The starting design is an antibody Fv, a paired heavy and light variable domain, modelled against an acylphosphatase from Roseburia. It sits mainly on the target's helices, with loops from both chains making contact.

Target sequence: MSENRKIRVFYQFNGYVQGVGFRYRMSHLAGYFGVTGWVRNEYDGSVQAELQGLPEEIDMIIQRLCQDRYIEICSMDRKELPLDETERGFHVKY

Starting design: VH: EVQLVESGGGLIQPGGSLRLSCVVSGFKLNLQQMSWIRQAPGKGLEWVSVIFILGRTSYADSVKGRFTISRDSSQNTLYLQMNSLRAEDTAVYYCARMKSDGDAWGQGTLVTVSS VL: DIQMTQSPSPLSASVGDRVTITCQASQDVLDEVNWYQQKPGKAPKLLIHDATDLAAGVPSRFSGSGSGTDFTFTISSLQPEDIATYYCQQGLRFPYTFGGGTKVEIK

The two are predicted to dock like this:
Amino acid sequence: MSENRKIRVFYQFNGYVQGVGFRYRMSHLAGYFGVTGWVRNEYDGSVQAELQGLPEEIDMIIQRLCQDRYIEICSMDRKELPLDETERGFHVKY
Amino acid sequence: EVQLVESGGGLIQPGGSLRLSCVVSGFKLNLQQMSWIRQAPGKGLEWVSVIFILGRTSYADSVKGRFTISRDSSQNTLYLQMNSLRAEDTAVYYCARMKSDGDAWGQGTLVTVSS
Amino acid sequence: DIQMTQSPSPLSASVGDRVTITCQASQDVLDEVNWYQQKPGKAPKLLIHDATDLAAGVPSRFSGSGSGTDFTFTISSLQPEDIATYYCQQGLRFPYTFGGGTKVEIK
């Protein structure tokens, strides 16, 4: 069914990504699309996230963040992960 | 300062091919989402194609399989390869960098497809 | 594809008038609607992004409102330099789509 097309991905975002509403915007869009996972600020100024859902919806979230006025992504690292079929919701981690 | 300059438009017969170029300055091309948008004479705006930061591409259904967006980051140039052109592809073609507060557009290049 | 239905088209108004243009999305687009101004022979210019936010350097007589499916663009006091065609555009889902445009003329 539609669940067979789900993926889980890890992202690290480098650049001007903290203190600019990045985590809030990601969480809001994830809720809209039903994407599950988490997002966290890192000590080195980067943001890390794991997103689980339909590939096209995850891509839309990432692209919308790239367009934001105050967010400037200088580089991204991406790694596919095994699904977590028990995961519910999208959470900001601290 | 950000500038985008399109070129490569012209008159072509149906079934022909053209390659549009967009030379950019003021930003690194491979760090931006870039689009081609067209406007037929007297008509509205239509999104044609997009290339994302990670290099994934997307196309309007009307051009899928015929048009190819690409970029050459060493030349700071975006391309649109247009094959199997049809009369309905006649339009001014704009390249654009889209950001929420500061998108930038070129002045456009005219493509006319006519017998 | 998400359709953007824009009205009125065309529109005639006098200098100093309040001008209102509406845009209806065929499905929920959150606040991901932009408004563009286009003058003849020129590329479009972004005026409003995210439904309500003025782009840099845009005069305060321009404003936007709405969310979900119903969006409004307003010129509070029409100036001669505002003669143009105005487009709404949704930026939530590919392919991004534009409204049909509203040509604003001085009568």

Residues are numbered sequentially along each chain, not by an antibody scheme, and the binder's are marked heavy or light. All structures and changes in binding described here come from computation, and none was measured in the lab.

On the heavy side, CDR-H2 lays F52 against target Q63, I53 against target C66 and M76, and L54 against M76, while heavy R56 forms a salt bridge with target D59. CDR-H3 reaches target Q67 and R69. Light L30, L92 and R93 gather around the target's Y32 and F33, with R93 also pairing with target E57. Light E32 and D50 both offer negative charge to target R64. Each trial makes an edit to the parent sequence, meaning the best design up to that point.

What happens with heavy D101G, in CDR-H3?

Result: The edit is disfavored by the calculation and is dropped. The aspartate rests against target R69, whereas the glycine variant cannot be placed on the target with confidence. Losing an acid near an arginine, or loosening the loop with glycine, could be responsible, but there is no reliable structure to decide between them.

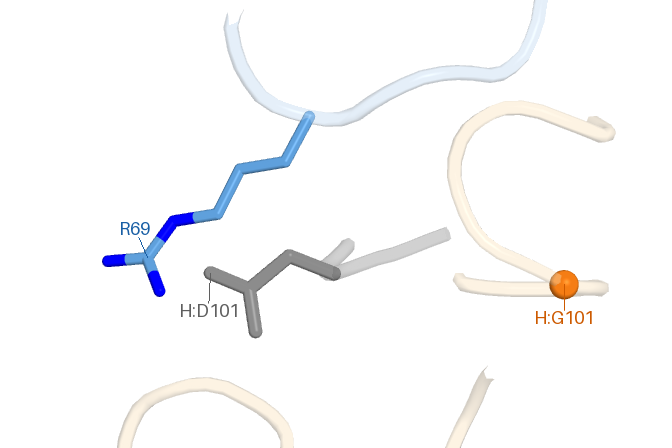
Heavy D101G laid onto the parent's pose near target R69, with the old side chain in gray, the new residue in orange and the target in blue. Throughout, dashed lines are the polar contacts of just the one model drawn; the description keeps to bonds found in a majority of the models.

How does heavy Q33V fare in CDR-H1?

Result: The calculation has no real preference, so the glutamine stays. It only grazes target Q63 and Q67. The shorter, nonpolar valine settles against Q63, and light Y96 gains a hydrogen bond to that same residue, yet these additions bring no clear advantage.

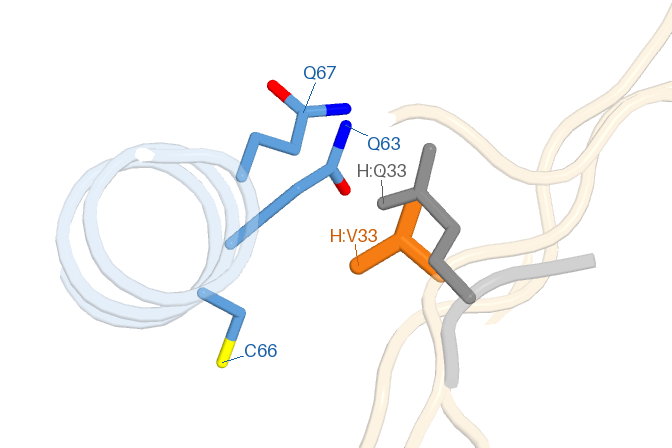
Heavy Q33V with target Q63, C66 and Q67.

What does light L92I do in CDR-L3?

Result: This edit is favored by the calculation and enters the parent sequence. Leucine and isoleucine both lie against target Y32 and F33, an aromatic patch well suited to a hydrophobic partner. Isoleucine branches closer to the backbone and may fit the rings or steady the loop better, though the unchanged contacts do not explain the gain.

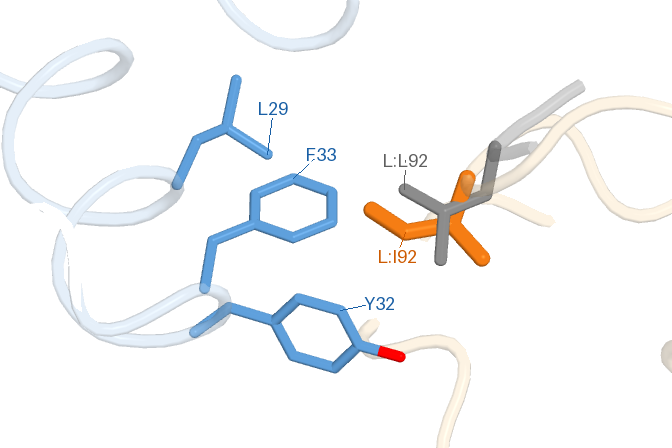
Light L92I with target L29, Y32 and F33.

What about heavy S58Y, in CDR-H2?

Result: The calculation favors tyrosine, which is carried forward alongside light I92. Serine makes no lasting contact with the target. Tyrosine reaches across to lie against target E56 and D59 and hydrogen bonds to D59. Its ring offers a broad surface and its hydroxyl can donate to a carboxylate, a plausible match for this acidic stretch of helix.

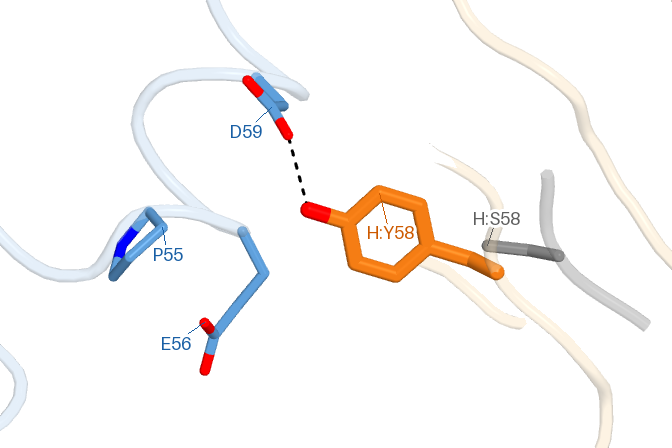
Heavy S58Y with target P55, E56 and D59.

Does light L54N, in CDR-L2, change anything?

Result: The edit is neither favored nor disfavored, and the parent sequence stands. Leucine and asparagine each just brush target R69. With so little contact, a switch from nonpolar to polar probably has little to act on.

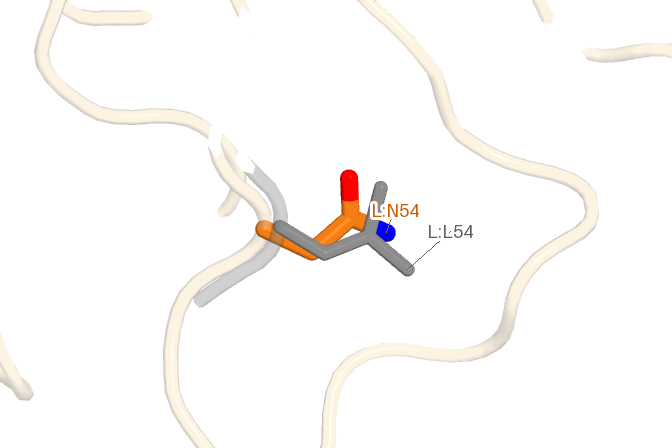
Light L54N, with no target residue near enough to draw.

How does the calculation treat light Y96H, in CDR-L3?

Result: It comes out about level and is not kept. Tyrosine has glancing contact with target M60 and Q63, and the smaller histidine retains only the touch on Q63. Nearby, light F94 gains contact with Q63, which may offset what the smaller ring gives up.

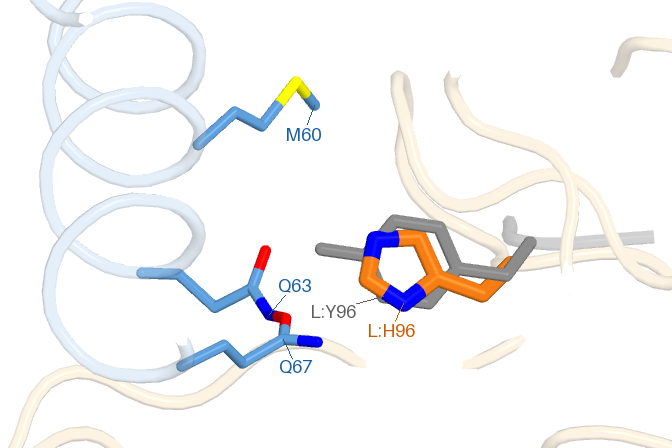
Light Y96H with target M60, Q63 and Q67.

What follows from light L30S, in CDR-L1?

Result: Neither residue is clearly preferred, so leucine remains. In the parent sequence it leans on target H28 and Y32. Serine still meets Y32 and uses its hydroxyl to hydrogen bond to H28. Farther off, heavy M98 gains contact with target Q67, and heavy S100 trades contact with target D68 for a hydrogen bond to the backbone of R69. A polar contact appears able to stand in for a nonpolar one here.

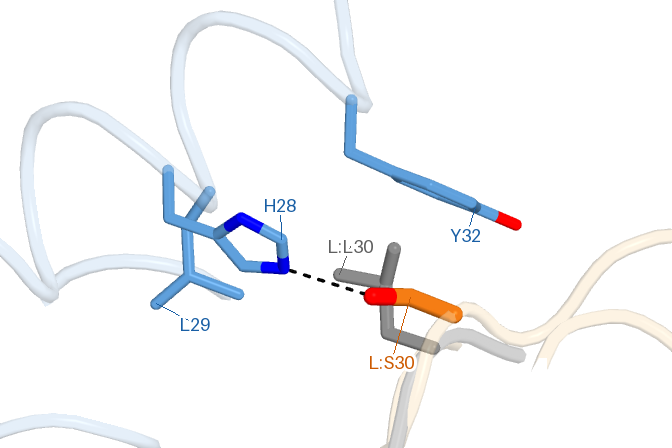
Light L30S with target H28, L29 and Y32.

Where does heavy Y58M leave the design?

Result: It ends up about where it was, and tyrosine is retained. Methionine gives up the contacts with target E56 and D59, including the hydrogen bond, and forms no stable ones of its own. However, heavy R56 now meets E56, and the backbone of heavy I53 hydrogen bonds to target Q63. These neighbors may compensate, which suggests that tyrosine's contacts are not indispensable.

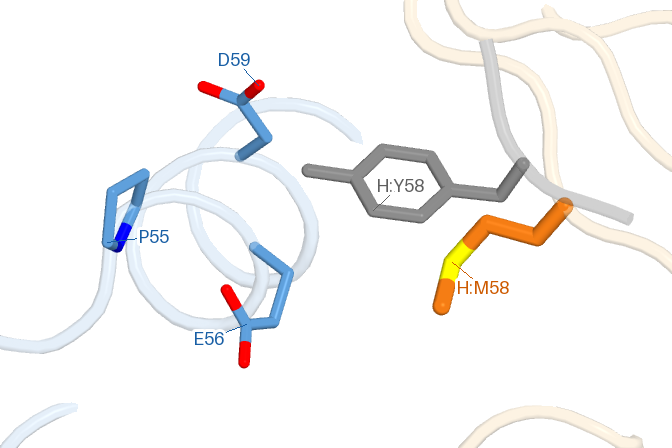
Heavy Y58M with target P55, E56 and D59.

What is the effect of light D28N, in CDR-L1?

Result: The calculation is essentially indifferent, and the edit is set aside. Both residues rest on target Y32 and hydrogen bond to it through their own backbone. That bond needs no particular side chain, and asparagine is close to aspartate in shape, so the charge seems to matter little.

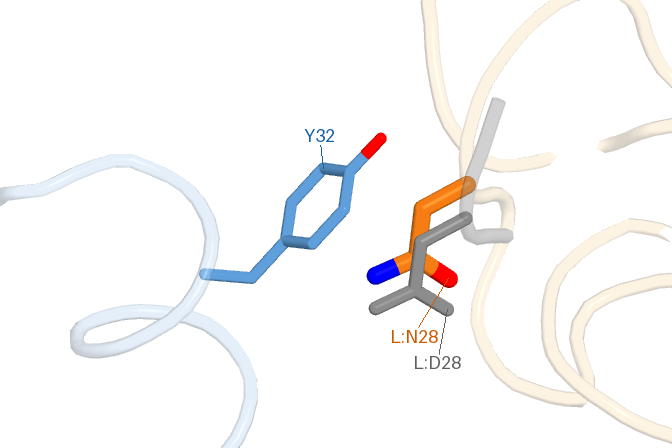
Light D28N with target Y32.

And heavy Y58L?

Result: Leucine is disfavored by the calculation, so tyrosine stays. The contacts with target E56 and D59 dwindle to a faint touch on E56. Although heavy R56 picks up target P55, heavy Q33 and F52 both lose their hold on target Q63, and heavy S100 loses its backbone hydrogen bond with target Q67. Since methionine is tolerated without tyrosine's contacts, these wider losses are the likelier explanation.

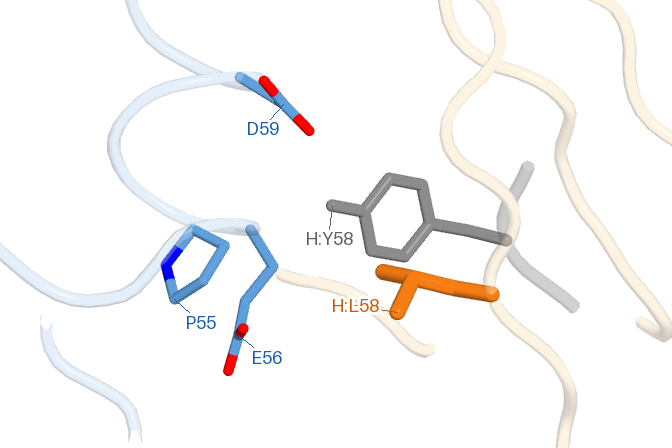
Heavy Y58L with target P55, E56 and D59.

How does light L54R compare with the parent sequence?

Result: The two are roughly tied, and the edit is not adopted. Arginine, like leucine, only skims target R69. Elsewhere, target Q63 swaps a hydrogen bond from heavy Q33 for packing and a backbone hydrogen bond from heavy I53. Nonpolar, polar and positive side chains now all fare alike at light position 54, as expected at the fringe of an interface.

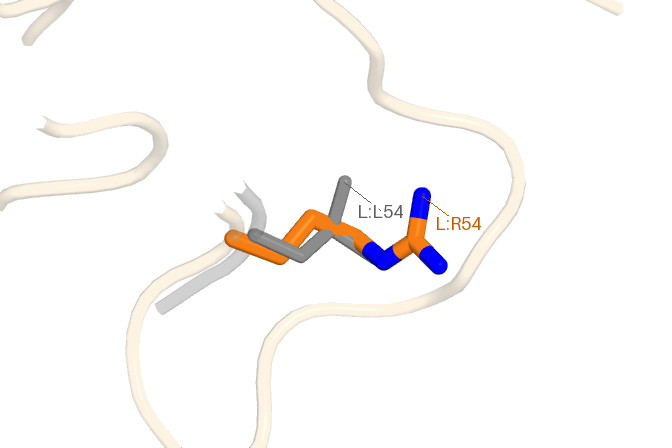
Light L54R, with no target residue close enough to be shown.

What comes of heavy F52T, in CDR-H2?

Result: The calculation leans neither way, leaving phenylalanine in place. The much smaller threonine still lies against target Q63. The backbone of heavy I53 gains a hydrogen bond to Q63 as heavy Q33 loses one, and heavy S100 lets go of target D68. An aromatic ring does not seem essential for this contact.

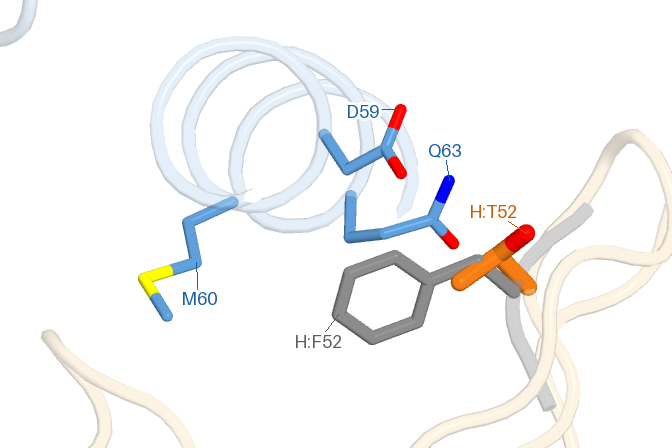
Heavy F52T with target D59, M60 and Q63.

What happens with light H49D, in the framework?

Result: No clear difference emerges, and histidine is kept. It has no consistent target contact, while aspartate forms a salt bridge with target R69, and the backbone of heavy M98 gains a hydrogen bond to target Q67. The contacts leave the tie unexplained, though a salt bridge at an exposed edge often does little more than replace interactions with water.

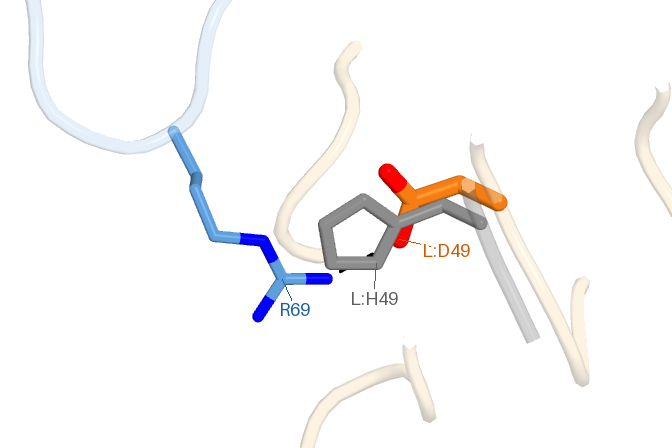
Light H49D with target R69.

How does light G91D fare in CDR-L3?

Result: Aspartate is favored by the calculation and joins the parent sequence. Glycine has no regular contact, but the new residue forms both a salt bridge and, through its backbone, a hydrogen bond with target R64. The pose also shifts. Heavy I53 takes over from heavy Q33 at target Q63 and leaves target M76, while light R93 gains a hydrogen bond to target Y32. Pairing an acid with this arginine is a likely source of the gain, although the rearrangement may contribute too.

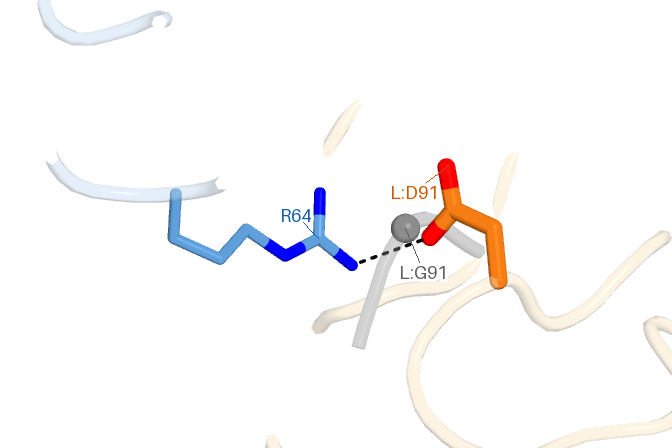
Light G91D with target R64.

What does light F94Y do in CDR-L3?

Result: The calculation disfavors it, and phenylalanine remains. Phenylalanine spans target E56 and M60, whereas tyrosine keeps only M60, and the pose moves. Heavy F52 loses target M60, and heavy I53 loses its packing and hydrogen bond at target Q63. New contacts from heavy Q33, I53 and K99, to target Q63, M76 and Q67 respectively, apparently fall short of compensating. The added hydroxyl may be hard to accommodate without displacing the binder.

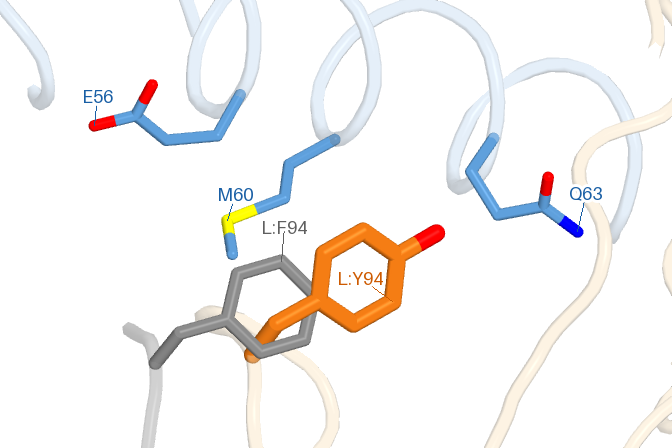
Light F94Y with target E56, M60 and Q63.

The best design overall combines heavy S58Y with light G91D/L92I. It is favored over the start by a large margin, and its interface is predicted with confidence.

Final design: VH: EVQLVESGGGLIQPGGSLRLSCVVSGFKLNLQQMSWIRQAPGKGLEWVSVIFILGRTYYADSVKGRFTISRDSSQNTLYLQMNSLRAEDTAVYYCARMKSDGDAWGQGTLVTVSS VL: DIQMTQSPSPLSASVGDRVTITCQASQDVLDEVNWYQQKPGKAPKLLIHDATDLAAGVPSRFSGSGSGTDFTFTISSLQPEDIATYYCQQDIRFPYTFGGGTKVEIK

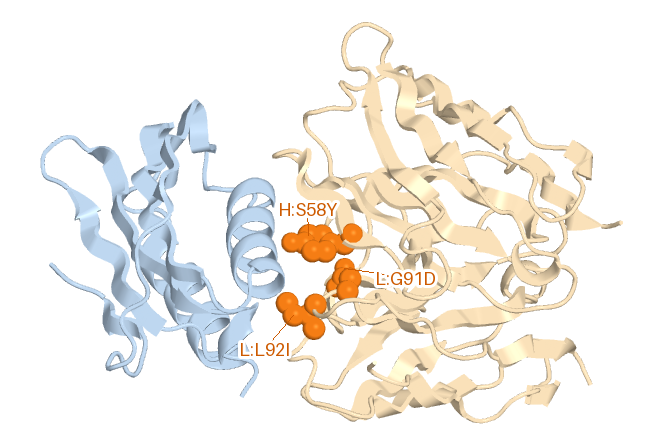
The whole final complex, with the target in pale blue, the binder in pale orange and the side chains that differ from the start as orange spheres.

For this target, the predictions favor a binder that covers the aromatic pair Y32 and F33 and follows the helix from E56 to Q67. The aromatic pair is best met by isoleucine at light 92, supported by light L30, the backbone of light D28, and light R93, which also pairs with target E57. Target R64 calls for acids, supplied by light D91 and E32. The acidic E56 and D59 suit heavy Y58, with its ring and hydroxyl, and D59 also takes the positive charge of heavy R56. Light F94, light Y96 and heavy F52 cover target M60, while heavy I53 and L54 bring hydrophobic side chains to target C66 and M76. Hydrogen bonds from the heavy I53 backbone and heavy Q33 secure target Q63 and Q67.

The predictions argue against leucine at heavy 58, tyrosine at light 94 and, in the starting design at least, glycine at heavy 101. They show little to gain from varying light 54 or adding a salt bridge from light 49 to target R69. New charge is favored where it meets target R64, within the main contact surface.